Swaps in a nanobody against a Thermofilum Mrr domain protein

The target is a restriction endonuclease type IV Mrr domain-containing protein from Thermofilum sp.

Target sequence: MVADLSPLYAVKATLEKSGFKVLENPTIRGLSGFEHGFDFVAIKEGRRIAISIKRAEPLPIALELAKALDVEDEVIIAVYGTLPFGLQAPGNKGRVKLVEFLEASELEEKLLDALA

Starting nanobody, numbered sequentially along the chain: EVQLVESGGGLVQAGDSLRLSCTASGRTGRILLYAWFRQAPGKEREFVSVILTKFQLYDYADSVRGRFSISADSAKNTVYLQMNSLKPEDTAVYYCAVFAFPDHNSHDGDYDSMHWGQGTQVTVSS

All structures and binding outcomes here are computed, not measured.

The binder's L57, in CDR2, rests against target L65, L87 and A89. If we swap L to I at position 57, does the binder hold on any differently? Not really: predicted binding is about the same, and the starting design remains the template, the best design so far. I57 keeps only the contact with target L87, which suggests that this site tolerates a differently branched hydrophobic side chain.

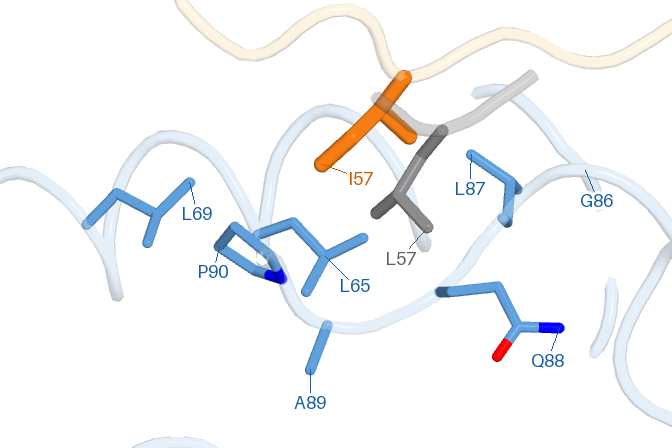
L to I at position 57 near target L65, L87 and A89, with the old side chain gray, the new one orange and target residues blue. In every panel, a dashed line is a polar contact in that particular model; the description keeps to bonds found in a majority of the models.

In CDR2, V50 touches target A62, L52 touches A62 and L65, and D59 touches P58 and L87. Is it harmful or helpful to combine V to I at position 50, L to Y at position 52 and D to Y at position 59? Neither: the prediction is roughly neutral, and the template stays. I50 still meets target A62. Y52 hydrogen-bonds to the backbone of target A62 and lies against L65 and A66, while Y59 touches target L87 and hydrogen-bonds to the backbone of Q88. Binder L57 loses target A89. The new hydrogen bonds may only repay the cost of taking polar groups out of water.

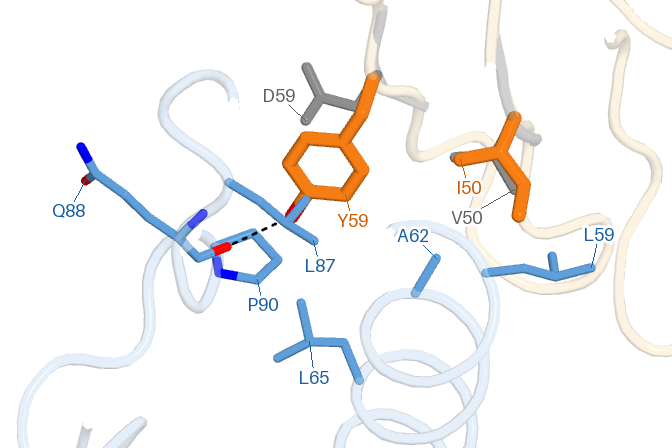
D to Y at position 59 and V to I at position 50 near target A62, L87 and Q88, with the old binder laid onto the new pose.

Suppose someone swaps D to Y at position 59, S to H at position 106 and D to W at position 108. D59 touches target P58 and L87, while the other two, in CDR3, have no steady partner. Would that be an upgrade? No, more of a wash in predicted binding, so none is kept. Y59 adds target P84, H106 grazes F34, and W108 settles against F34, H36 and K67. The aromatic rings reach more of the target, and the contacts do not explain why that brings no gain.

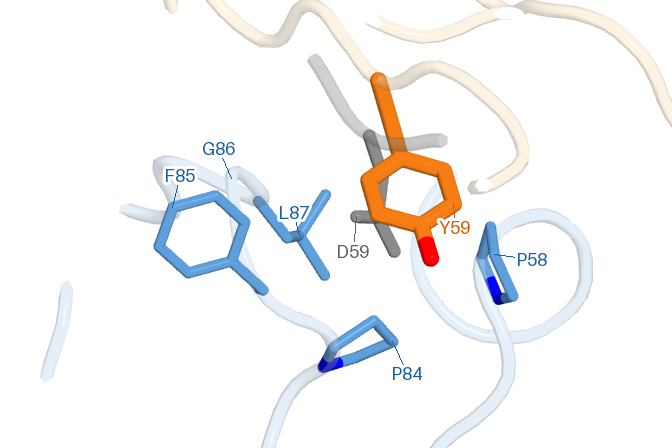
D to Y at position 59, with target P58, P84 and L87.

Binder L52 sits against A62 and L65 on the target helix. Should a variant with L to F at position 52 bind worse than the template? Yes, it is predicted to bind worse, and the swap is dropped. No reliable placement on the target emerges, so there are no new contacts to read. Size alone is an unlikely reason, since tyrosine is tolerated here alongside two other swaps. Perhaps a ring needs tyrosine's hydrogen bond, or those accompanying changes, to fit.

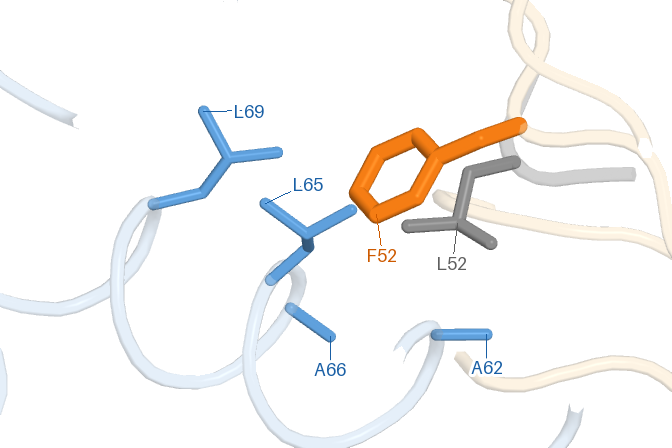
L to F at position 52, with target A62, L65, A66 and L69.

Binder V50 touches target A62. Is V to R at position 50 affinity-enhancing, affinity-reducing or neutral? Affinity-reducing, by prediction, so valine stays. The variant's position on the target is uncertain. A long, charged side chain probably suits this nonpolar part of the helix less well than compact valine or isoleucine.

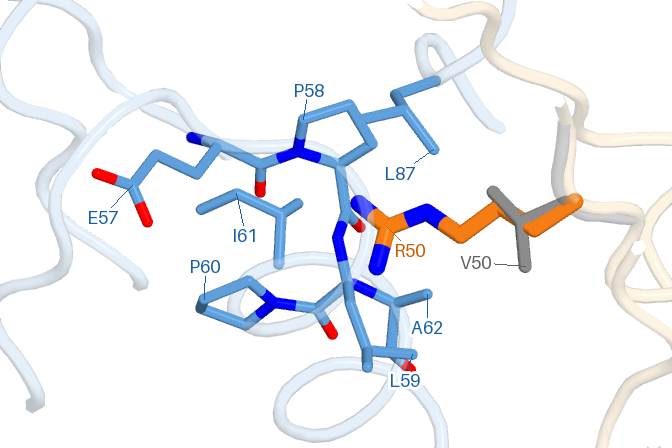
V to R at position 50, laid onto the earlier design's pose, near target P58, L59 and A62.

If we swap L to R at position 57, replacing the leucine that meets target L65, L87 and A89, does the binder's hold change? Yes, it is predicted to weaken, and the template is unchanged. The complex cannot be modelled with confidence. Since isoleucine is tolerated here, the likely trouble is burying a charge among hydrophobic target residues.

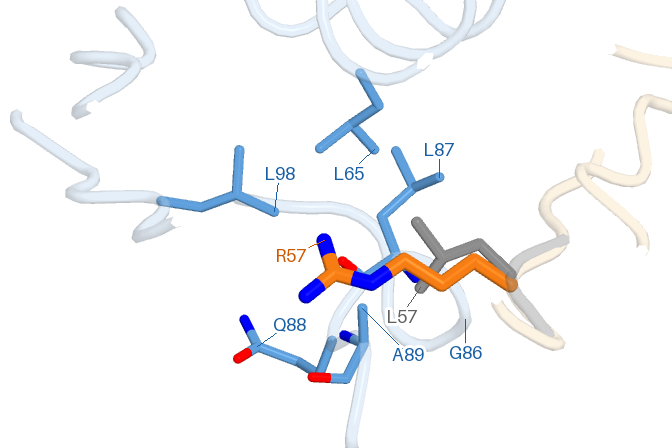
L to R at position 57, laid onto the earlier design's pose, near target L65, L87 and A89.

In CDR3, F101 leans on target D70, and D108 has no lasting contact. Does F to E at position 101, with D to Y at position 108, help or harm the complex? Neither: the computed effect is roughly neutral, and the swaps are left behind. Neither new residue engages the target steadily. Elsewhere, framework F37 gains target L59 and binder L57 loses target A89. The ring at 101 seems dispensable in this template, though other changes could mask its loss.

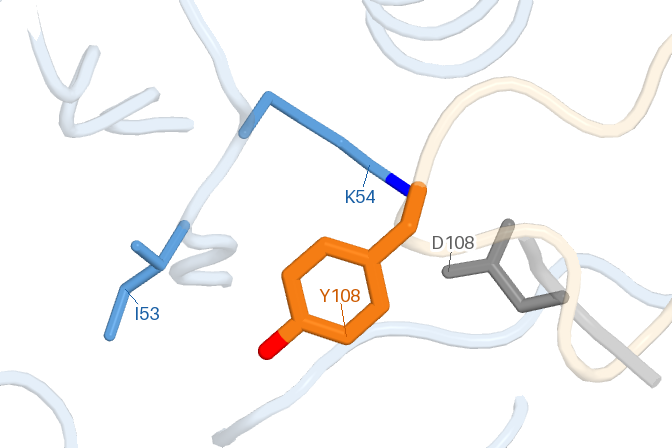
D to Y at position 108, with target I53 and K54 and the old binder laid onto the new pose.

Binder Y58 shares a backbone hydrogen bond with target G86, D59 touches P58 and L87, and F99 in CDR3 touches L63. Suppose a trial swaps Y to N at position 58, D to Y at position 59 and F to I at position 99. Is that an upgrade? No, predicted binding is about level, and the template stands. N58 has no steady contact, Y59 touches only target L87, and I99 keeps target L63. Isoleucine apparently supplies enough hydrophobic surface at 99, and the bond to target G86 does not look essential.

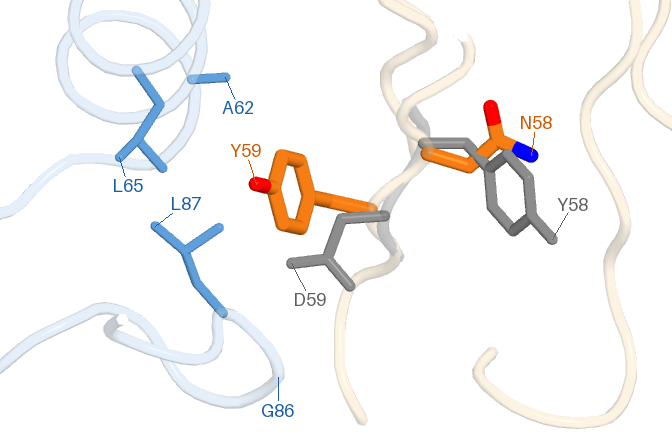
D to Y at position 59 and Y to N at position 58 near target G86 and L87, with the old binder laid onto the new pose.

Binder L57 touches target L65, L87 and A89, Y58 bonds to the backbone of target G86, and G109 in CDR3 has no steady partner. Should L to F at position 57, Y to I at position 58 and G to L at position 109 together weaken binding? No, this variant is predicted to bind better, and it becomes the template. The binder shifts on the target, with F57 reaching I61 and A62 as well as L65 and L87. I58 makes no lasting contact, and L109 brushes target F34. Binder V50, K54 and F99 gain target P58, L69 and A66, respectively. The larger ring plausibly fills the hydrophobic space between the target's helix and loop, but no single swap can take the credit.

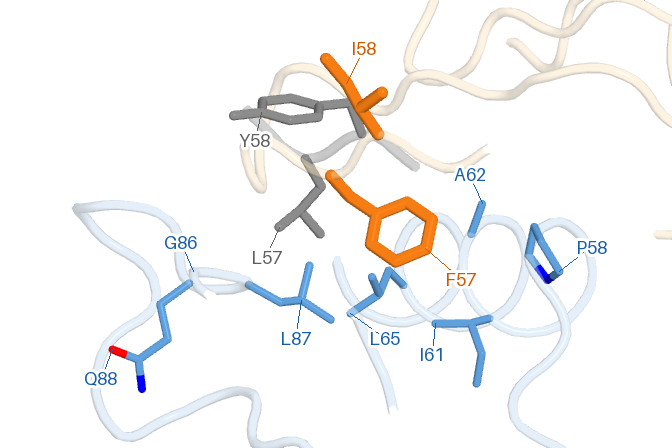
L to F at position 57 and Y to I at position 58, with target I61, A62, L65, G86 and L87.

In this template, F55 of CDR2 lies against target L65, L69, A89 and V96. How should F to L at position 55 be classed: affinity-enhancing, affinity-reducing or neutral? Affinity-enhancing, by a large predicted margin, and the swap is carried forward. L55 keeps target L65, L69 and V96 and trades A89 for P90. Binder L52 gains target A66 and L69, and I58 forms a backbone hydrogen bond with target Q88, although V50 loses target P58. The smaller, more flexible leucine probably serves the same hydrophobic patch while letting the rest of CDR2 seat more closely.

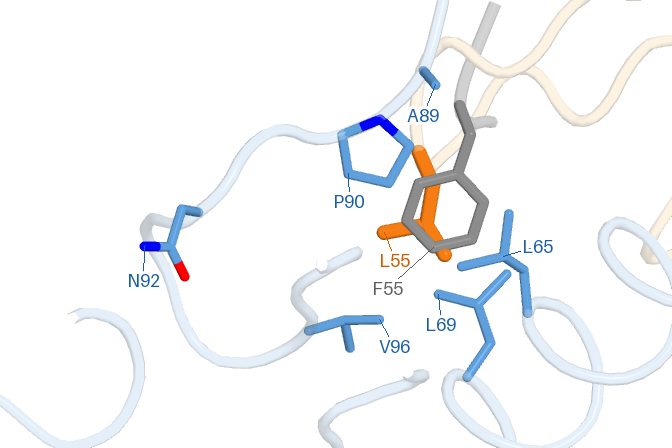
F to L at position 55, with target L65, L69, A89, P90 and V96.

H104 in CDR3 only skims target S32 and G33. If we swap H to Y at position 104, does the binder hold on any differently? Yes, its predicted hold is far weaker, so histidine stays. Y104 finds no steady contact. Losing so light a touch hardly explains so large a drop; histidine's smaller, polar ring may help shape CDR3.

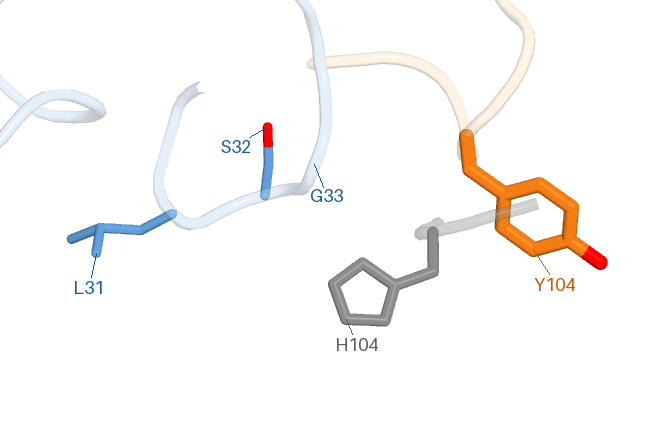
H to Y at position 104, with target L31, S32 and G33.

Also in CDR3, D108 now grazes target F34, and Y111 rests on target L63. Is D to K at position 108, with Y to E at position 111, harmful or helpful? Helpful to predicted binding, and both swaps enter the template. K108 still only grazes target F34, and E111 has no steady contact. Framework F37 and F47 both gain target L59, while L33 in CDR1 loses target L63. The benefit may be indirect, with the altered loop letting the framework approach the helix, and the two swaps' shares are unknown.

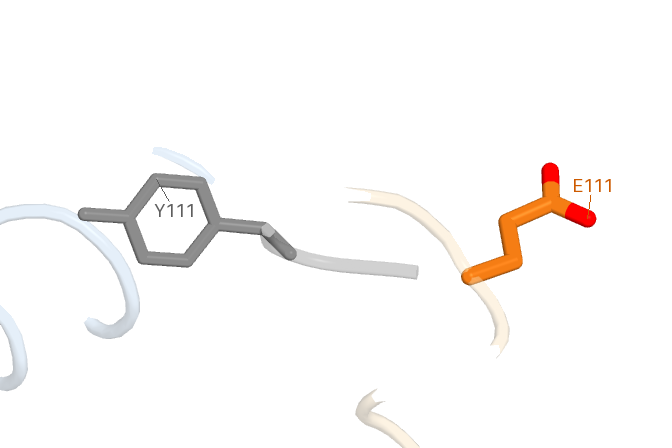
Y to E at position 111, with the old binder laid onto the new pose and no target residue close enough to draw.

Binder H104 lightly touches target S32, G33 and F34, and K108 brushes F34. Suppose we pair H to Y at position 104 with K to N at position 108. Would that be an upgrade? No, it is a large predicted downgrade, and neither swap is kept. Y104 just reaches target F34, and N108 has no stable partner. Binder L32, L52 and L55 lose target L69, A66 and V96, respectively, while L33 gains target L63 and F57 regains target L87. Tyrosine at 104 is the likelier cause, since it is so damaging alone.

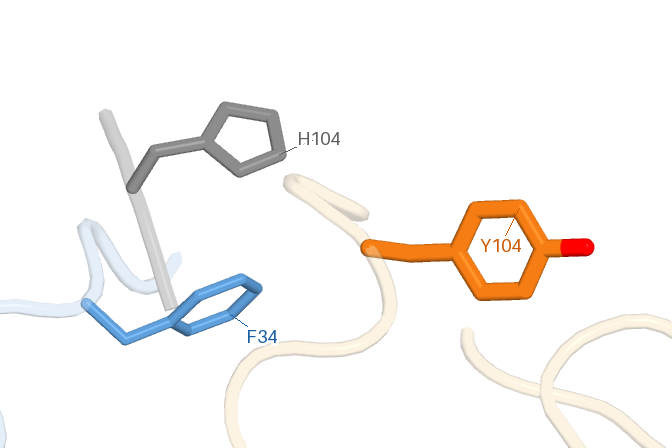
H to Y at position 104 near target F34, with the old binder laid onto the new pose.

Binder L52 now spans target L65, A66 and L69. Should L to V at position 52 bind worse than the template? Yes, the prediction is worse, and leucine stays. V52 reaches only target A62. Binder I58, F99 and F101 lose their packing against target Q88, L63 and A66, respectively, though L33 gains target L63 and F101 gains target S32. Valine seems too short to span this part of the helix. As phenylalanine also does worse in the starting design, shape probably matters as well as reach.

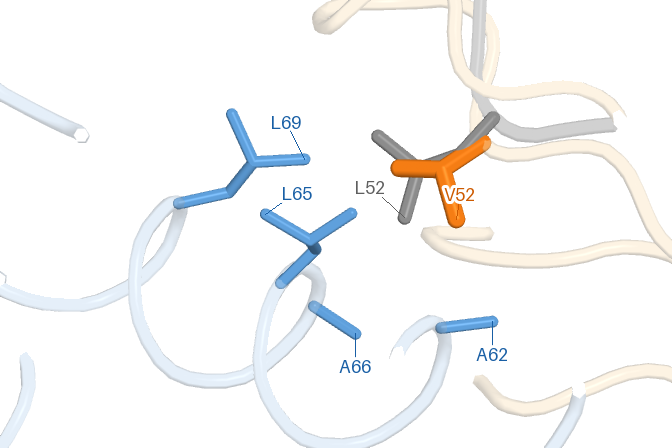
L to V at position 52, with target A62, L65, A66 and L69.

Binder Y34 in CDR1 has no steady contact, H104 skims target S32, G33 and F34, and H107 in CDR3 lies against target E35. Do Y to M at position 34, H to Y at position 104 and H to G at position 107 together enhance affinity, reduce it or leave it alone? They greatly reduce predicted affinity, and the template is retained. Neither M34 nor Y104 engages the target steadily, and G107 merely brushes target F34. Binder F101 gains target S32, and I58 no longer rests against target Q88. Tyrosine at 104 could account for the drop, though glycine may also loosen the loop.

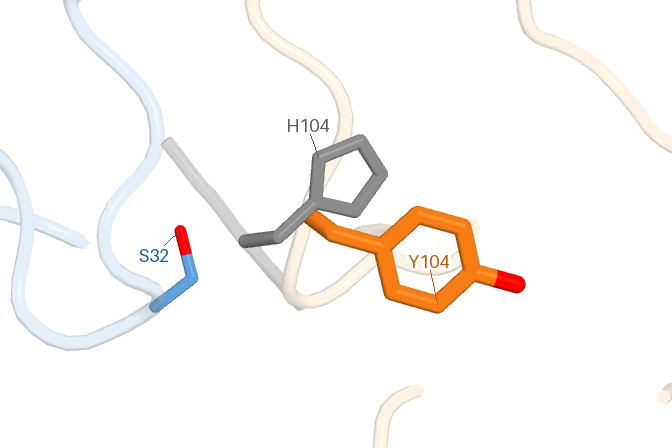
H to Y at position 104, with target S32.

The best design overall carries F to L at position 55, L to F at 57, Y to I at 58, D to K at 108, G to L at 109 and Y to E at 111. It is predicted to bind far better than the start, with a confidently modelled interface.

Final sequence: EVQLVESGGGLVQAGDSLRLSCTASGRTGRILLYAWFRQAPGKEREFVSVILTKLQFIDYADSVRGRFSISADSAKNTVYLQMNSLKPEDTAVYYCAVFAFPDHNSHKLDEDSMHWGQGTQVTVSS

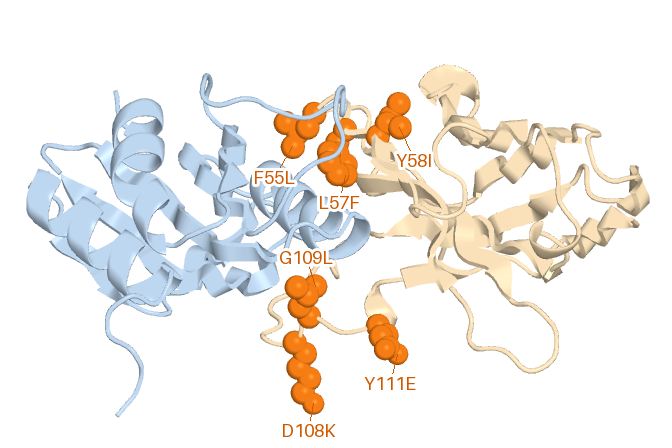
The whole final complex, with the target pale blue, the binder pale orange and side chains that differ from the start as orange spheres.

What does this target want from a binder? The predictions favor well-fitted hydrophobic side chains along its helix from P58 to D70, with CDR2 at the center. That means a compact residue at binder position 50 against target A62, leucine at 52 across L65, A66 and L69, and, most clearly, leucine rather than phenylalanine at 55 against L65, L69 and V96. Binder F57 bridges the helix and target A89, and I58 bonds to the backbone of target Q88, though these two and L109 are supported only as a group. Binder L32, L33, F37, F47 and F99 extend the nonpolar cover.

In CDR3, the favored design sets F101, P102, S106 and L109 around target F34, with hydrogen bonds from N105 to target R29 and from the S106 backbone to target E35. It keeps histidine at 104 and carries K108 and E111 as a pair. The predictions argue against arginine at 50 or 57, phenylalanine or valine at 52 and, above all, tyrosine at 104, however little that position appears to touch.